Interviewer: How does a nanobody grip a site where greasy side chains lie among charges of both signs? That is the problem posed by the helices and loops of this DUF190 domain-containing protein from Bacteroidota.

The target is: MLQAQIYIDKDDLFQAKPLYEFIMQFLVQNNIKGATAFTGIMGFGINQRIKRPNQIFSFDDPPMMITFIDEDEKVRTVLKMLRDKYKGGLIITNSVDQIDA

The starting nanobody is: QWQLVESGGGLVQAGGSLRLSCTASGFTFSENAMAWYRQTAGNEREWVAFIDSDGDTNEAKSVKGRFTISRDNAKNTVYLQMNSLKPEDTAVYYCATLLVNPRGDSTWHWGQGTPVTVSS

Predicted complex (target, then binder):
Amino acid sequence: MLQAQIYIDKDDLFQAKPLYEFIMQFLVQNNIKGATAFTGIMGFGINQRIKRPNQIFSFDDPPMMITFIDEDEKVRTVLKMLRDKYKGGLIITNSVDQIDA
Amino acid sequence: QWQLVESGGGLVQAGGSLRLSCTASGFTFSENAMAWYRQTAGNEREWVAFIDSDGDTNEAKSVKGRFTISRDNAKNTVYLQMNSLKPEDTAVYYCATLLVNPRGDSTWHWGQGTPVTVSS
């Protein structure tokens, strides 16, 4: 199985909706088994400025990560389909083993 | 109103070849990825091949090396060249695209399908 991690900012937009909403709806439309979005309390990117959205009077855009797990070919194909619509963010994958219920 | 119309299905002997076509209308074909799926009775649709708007292709492991997806943006047409056909390839083949509306909602759009039967 593969785990995907998609790193974006919470206030990023895709057309008329939040980017994270587009990505989650996209994953549902492609029959991904499940996905979870996490809001980060701090982060930095290529400019190396530390973002602190939880500080009083902060205007920093919260970092966000969306993760999901599914079969290898499905994860790779769905991510290629996503990249046809959206070119931003950092997307990584890693192999994982599901512990049976 | 969008439309996807598949053609080129039929009966073929194992080891033979078929070329499927799908003509699109009602959306900007050149800006959207196209895919082929297939379905056998009682099963979910199975992804077969994908071609993005830049022309980059990917094929499912079960068909890689035998099937080739291509597109002709001037004709609004996507193709599936199927070579070295096996009885396991017998299915209804669907052309599909995922479209995003102005609100940012994505939805799959499907053709009616074209049946392919591979006889031994």

Designer: Every structure and binding verdict here comes from computation, not experiment. Numbering is sequential along each chain, with no antibody scheme. Mutations are always in the binder, and the residues they touch are the target's.

Interviewer: Take N to D at position 58 with N to S at position 101. In CDR2, N58 hydrogen-bonds and packs with target K80; in CDR3, N101 grazes Q15.

Designer: Predicted binding is weaker. No reliable pose emerges, so contacts cannot explain why, and the start remains the current lead.

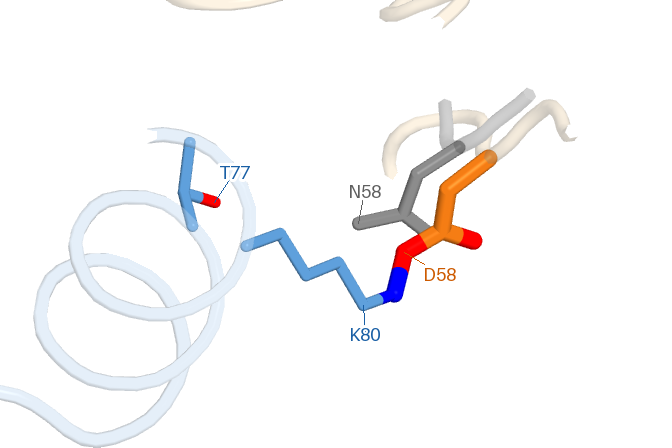
N to D at position 58, with the old side chain gray, the new orange, and target T77 and K80 blue. The close-ups each come from a single predicted structure, whose polar contacts are dashed; the text counts only contacts that most of the models share.

Interviewer: What about N to D at position 58 with D to S at position 52? D52 sits near the target's like-charged D84.

Designer: Predicted binding is stronger, making this the current lead. D58 forms a salt bridge with K80, and S52 only brushes D84. Binder S106 loses a hydrogen bond to Q25 but meets F26. Both relieved repulsion and added attraction may contribute.

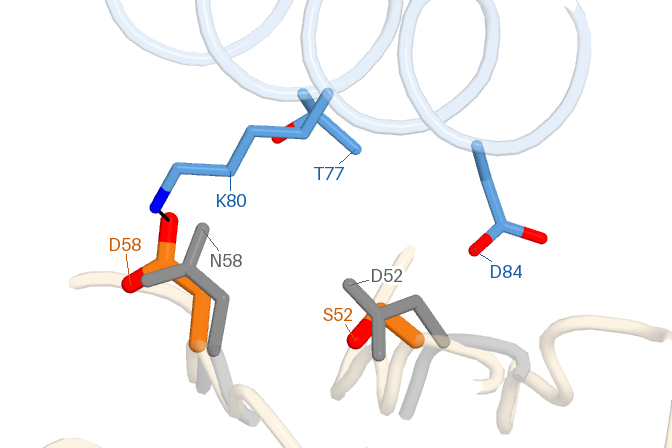
N to D at position 58 and D to S at position 52, with target K80 and D84.

Interviewer: Then A to V at position 33 and D to K at position 58? In CDR1, A33 rests against D84 and hydrogen-bonds to it through the backbone; D58 pairs with K80.

Designer: Much weaker predicted binding, without a dependable pose. Lysine may repel K80, and valine may crowd D84.

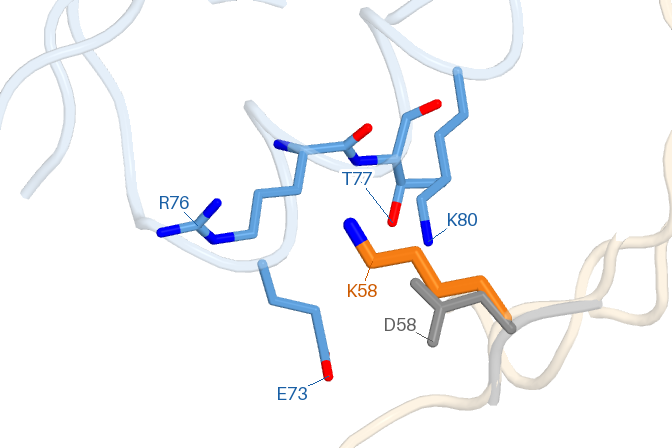
D to K at position 58, overlaid on the earlier pose, with target R76 and K80.

Interviewer: In CDR3, V to T at position 100 and S to T at position 106? V100 contacts F22 and K85; S106 touches F26 and makes a backbone hydrogen bond to Q25.

Designer: Predicted binding is far weaker, and the placement uncertain. A hydroxyl may suit the greasy F22 contact poorly, or branching may hinder position 106.

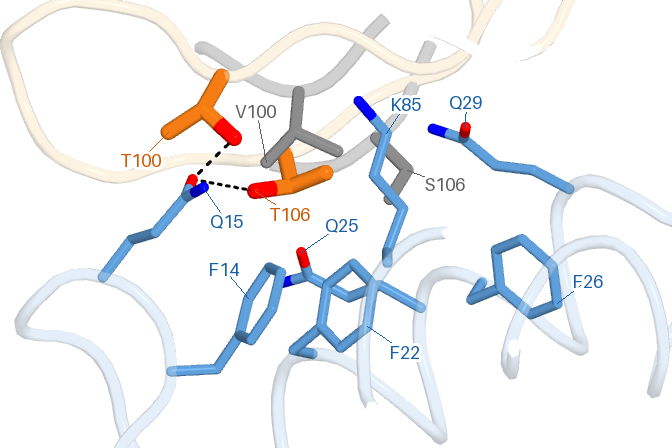
Threonine substitutions at positions 100 and 106, with target F22, Q25, F26 and K85.

Interviewer: How about A to K at position 33, against D84, with D to E at position 54, which skims D84 and K87?

Designer: This variant's predicted binding is much weaker, with no settled pose. Lysine complements D84 in charge, but perhaps lacks room.

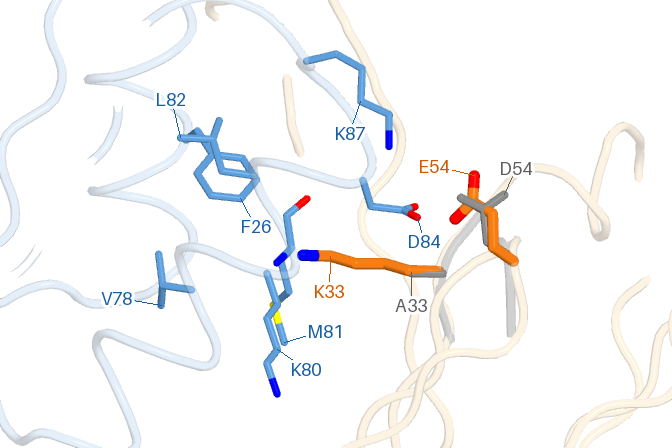
A to K at position 33 and D to E at position 54, overlaid on the earlier pose, with target D84 and K87.

Interviewer: And N to T at position 32 alone? N32 hydrogen-bonds to K85.

Designer: Predicted binding is weaker. T32 hardly reaches D84 or K85, suggesting that asparagine's longer reach supplies a useful bond.

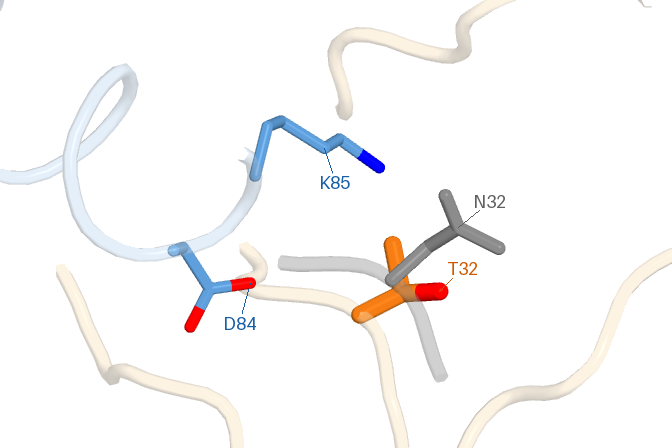
N to T at position 32, with target D84 and K85.

Interviewer: Consider L to Q at position 98 and W to L at position 108. L98 touches F26 and has a backbone hydrogen bond to K85. W108 lies against Q29, N30 and M81, hydrogen-bonding to N30 and the Q29 backbone.

Designer: Far weaker predicted binding follows, with no trustworthy pose. Both mutations remove hydrophobic surface, a plausible cause.

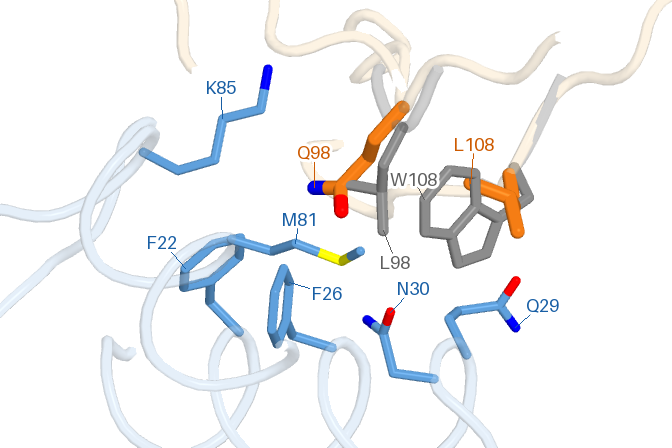
L to Q at position 98 and W to L at position 108, overlaid on the earlier pose, with target F26, Q29 and M81.

Interviewer: What of A to L at position 35 and D to Y at position 58? A35 has no steady contact; D58 has its K80 salt bridge.

Designer: Predicted binding is stronger, and both enter the current lead. L35 reaches M81, as does binder L98, while Y58 spreads over R76, T77 and K80. Added packing probably outweighs losing the salt bridge and W108's hydrogen bond to N30, though neither mutation is isolated.

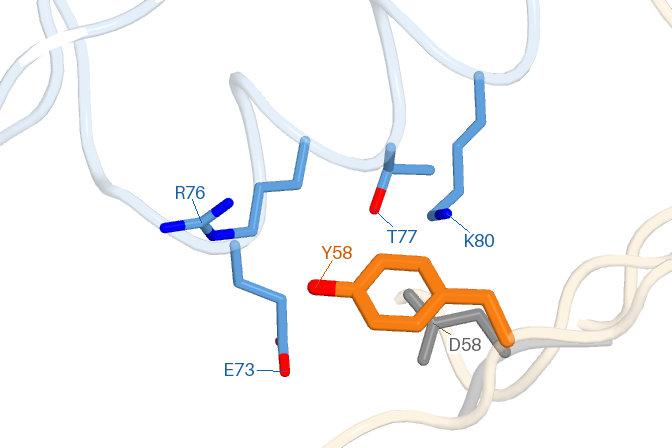
D to Y at position 58, with target R76, T77 and K80.

Interviewer: Now A to N at position 33, where alanine meets D84?

Designer: That alone makes predicted binding much weaker. The pose is unresolved, but with the valine and lysine variants, it suggests a cramped position.

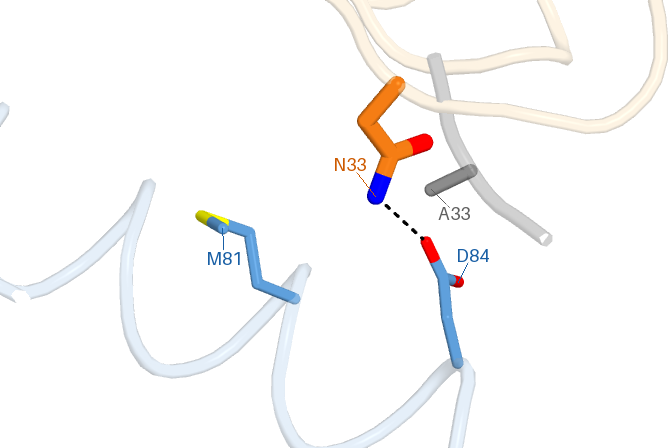
A to N at position 33, with target M81 and D84.

Interviewer: And D to F at position 105, where CDR3 forms a salt bridge with K17?

Designer: Predicted binding is far weaker, with no clear arrangement. Phenylalanine cannot form that charge pair, which likely anchors the loop.

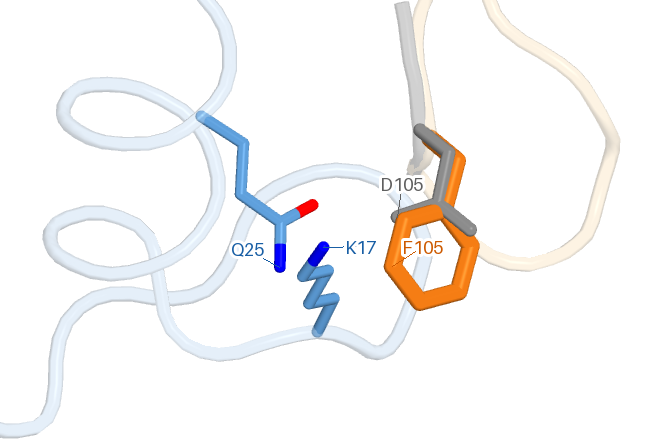
D to F at position 105, with target K17 and Q25.

Interviewer: Take D to L at position 54, near D84 and K87, plus S to V at position 106, beside Q25 and F26.

Designer: The result is weaker predicted binding. L54 grazes D84; V106 contacts F22, F26 and Q29 but lacks the backbone bond to Q25. Binder A33 and Y58 also lose packing. These losses may outweigh the greasy gains.

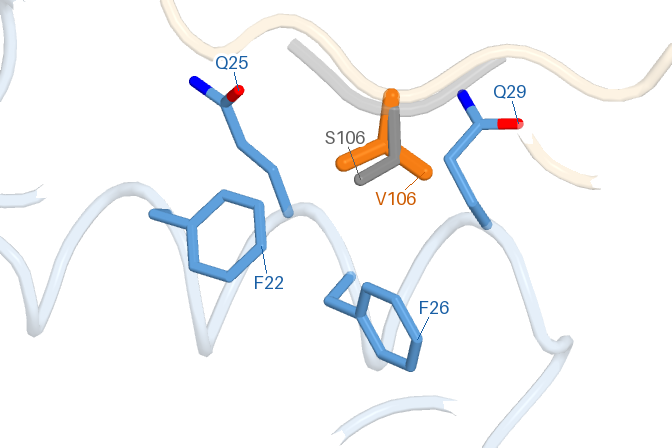
S to V at position 106, with target F22, Q25, F26 and Q29.

Interviewer: What about Y to K at position 58, where tyrosine covers R76, T77 and K80?

Designer: Predicted binding becomes much weaker, and no pose is convincing. Repulsion from R76 and K80 would fit both variants with lysine here.

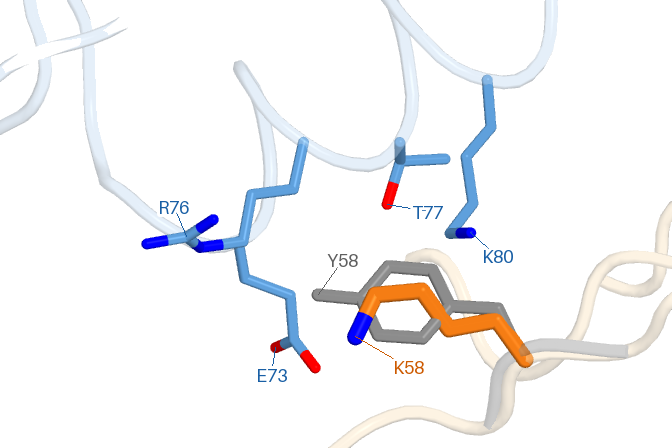
Y to K at position 58, with target R76, T77 and K80.

Interviewer: Then N to Q at position 32 and V to Y at position 100? N32 bonds to K85; V100 nestles against F14, F22 and K85.

Designer: Far weaker predicted binding, with uncertain geometry. Either larger side chain might overfill the space around K85.

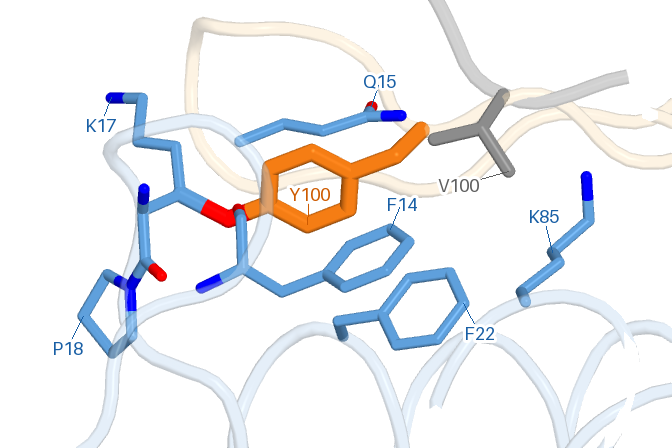
V to Y at position 100, with target F14, F22 and K85.

Interviewer: Consider Y to F at position 58, over R76, T77 and K80, and L to F at position 98, against F26 and M81.

Designer: Together they make predicted binding much weaker. Without a reliable pose, the missing hydroxyl at 58 and the bulkier ring at 98 both remain suspects.

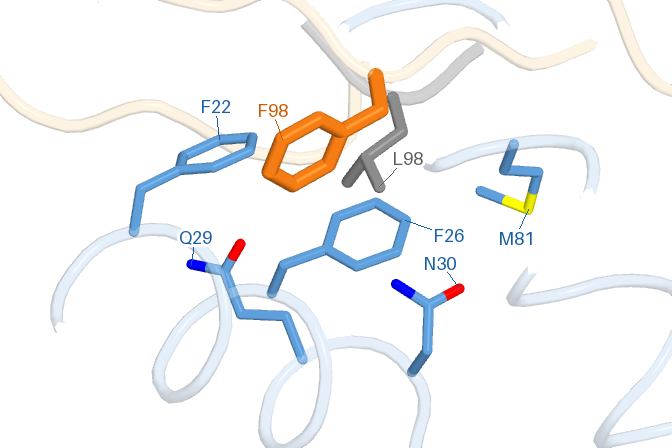
L to F at position 98, with target F26 and M81.

Interviewer: How about S to T at position 52 and W to V at position 108? S52 brushes D84; W108 covers Q29 and M81 and bonds to the Q29 backbone.

Designer: Predicted binding is far weaker, with no firm placement. Losing tryptophan's broad ring could explain this and the earlier leucine variant, though each carries another mutation.

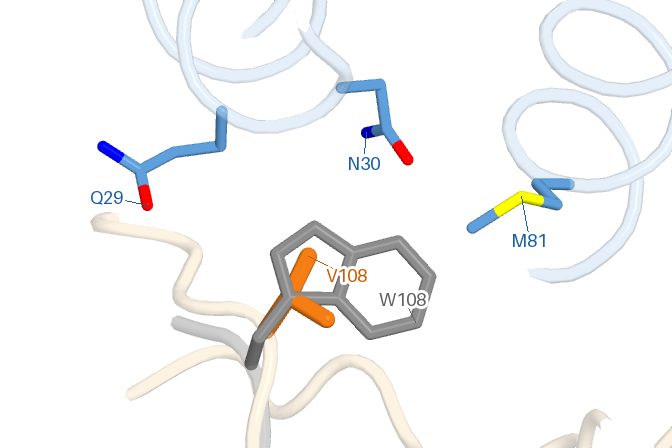
W to V at position 108, with target Q29, N30 and M81.

Interviewer: And A to G at position 33, where alanine has both packing and a backbone bond with D84?

Designer: Stronger predicted binding makes this the current lead. G33 keeps the backbone bond, binder F50 now meets D84, and binder D54 forms a salt bridge with K87, although Y58 leaves R76 and T77. Removing the methyl probably lets the surfaces settle closer.

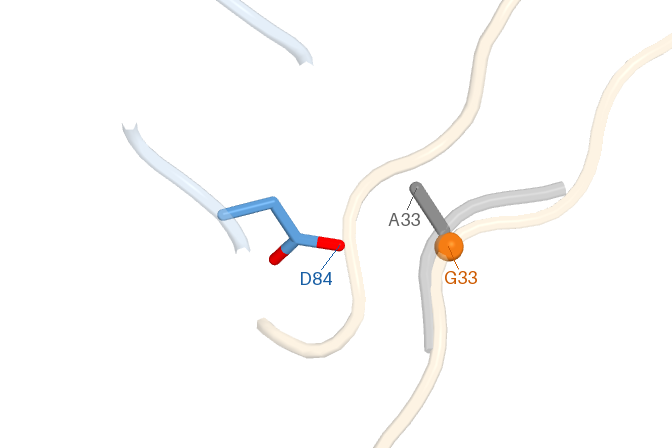
A to G at position 33, with target D84.

Interviewer: What of Y to D at position 58, now against K80, with S to V at position 106, beside Q25 and F26?

Designer: Here predicted binding is weaker. D58 regains the K80 salt bridge and V106 touches F22, F26 and Q29, apparently too little to replace the aromatic ring and the Q25 backbone bond.

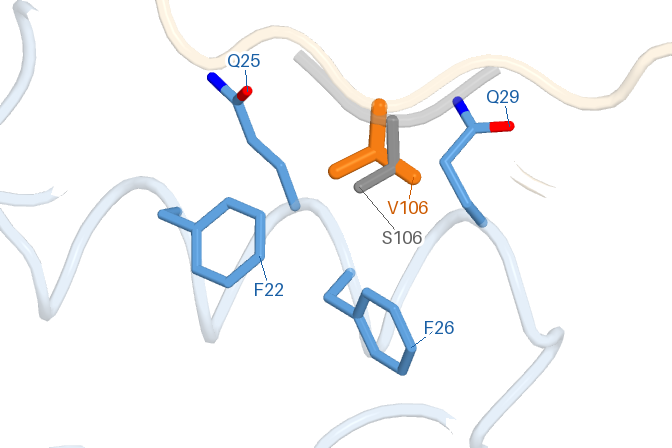
S to V at position 106, with target F22, Q25, F26 and Q29.

Interviewer: Take G to E at position 104 and S to T at position 106. G104 skims Q15, K17, F22 and Q25; S106 bonds to Q25 and touches F26.

Designer: Predicted binding is much weaker. E104 and T106 make backbone hydrogen bonds to K17 and Q29 respectively, and binder S52 and V100 gain packing. However, the Q25 bond and D105's salt bridge with K17 disappear, suggesting a costly loop rearrangement.

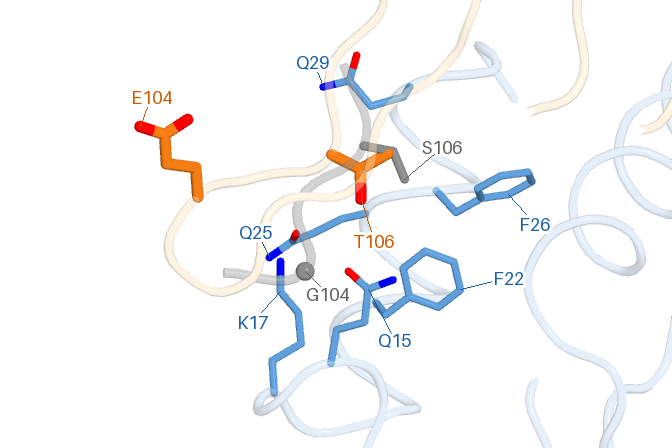
G to E at position 104 and S to T at position 106, with target K17, Q25 and Q29.

Interviewer: Which design ranks best overall?

Designer: The one carrying G33, L35, S52 and Y58. Its predicted binding is far stronger than the start's, with a confidently modelled interface.

Its sequence is: QWQLVESGGGLVQAGGSLRLSCTASGFTFSENGMLWYRQTAGNEREWVAFISSDGDTYEAKSVKGRFTISRDNAKNTVYLQMNSLKPEDTAVYYCATLLVNPRGDSTWHWGQGTPVTVSS

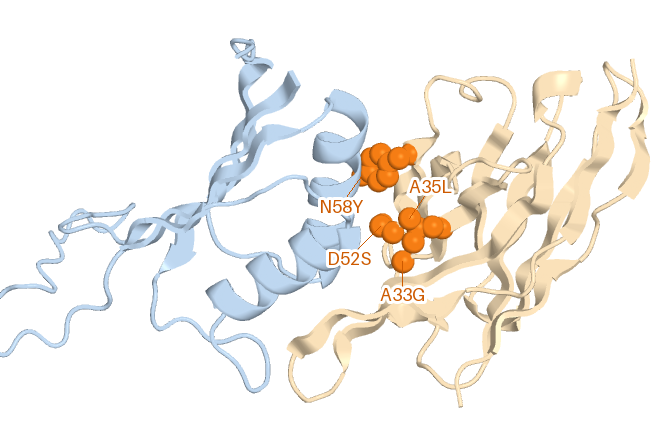
The final complex, target pale blue and binder pale orange, with side chains that differ from the start as orange spheres.

Interviewer: So what does this target want from a binder?

Designer: The predictions favor a hydrophobic center: binder L35, F50, L98, V100 and W108 over target F22, F26 and M81. Around it, they favor binder N32 bonding to K85, S53 to D84 and S106 to Q25, with D54 and D105 pairing with target K87 and K17. Framework W47 and K61 also meet target E73, but no variant tests them.

Facing target D84, they prefer glycine at binder position 33. Paired mutations suggest, less certainly, a small neutral residue at 52, tyrosine at 58, serine at 106, and keeping the center's shapes and greasiness. They disfavor anything larger than alanine at 33, threonine at 32, lysine at 58, and losing the acid at 105.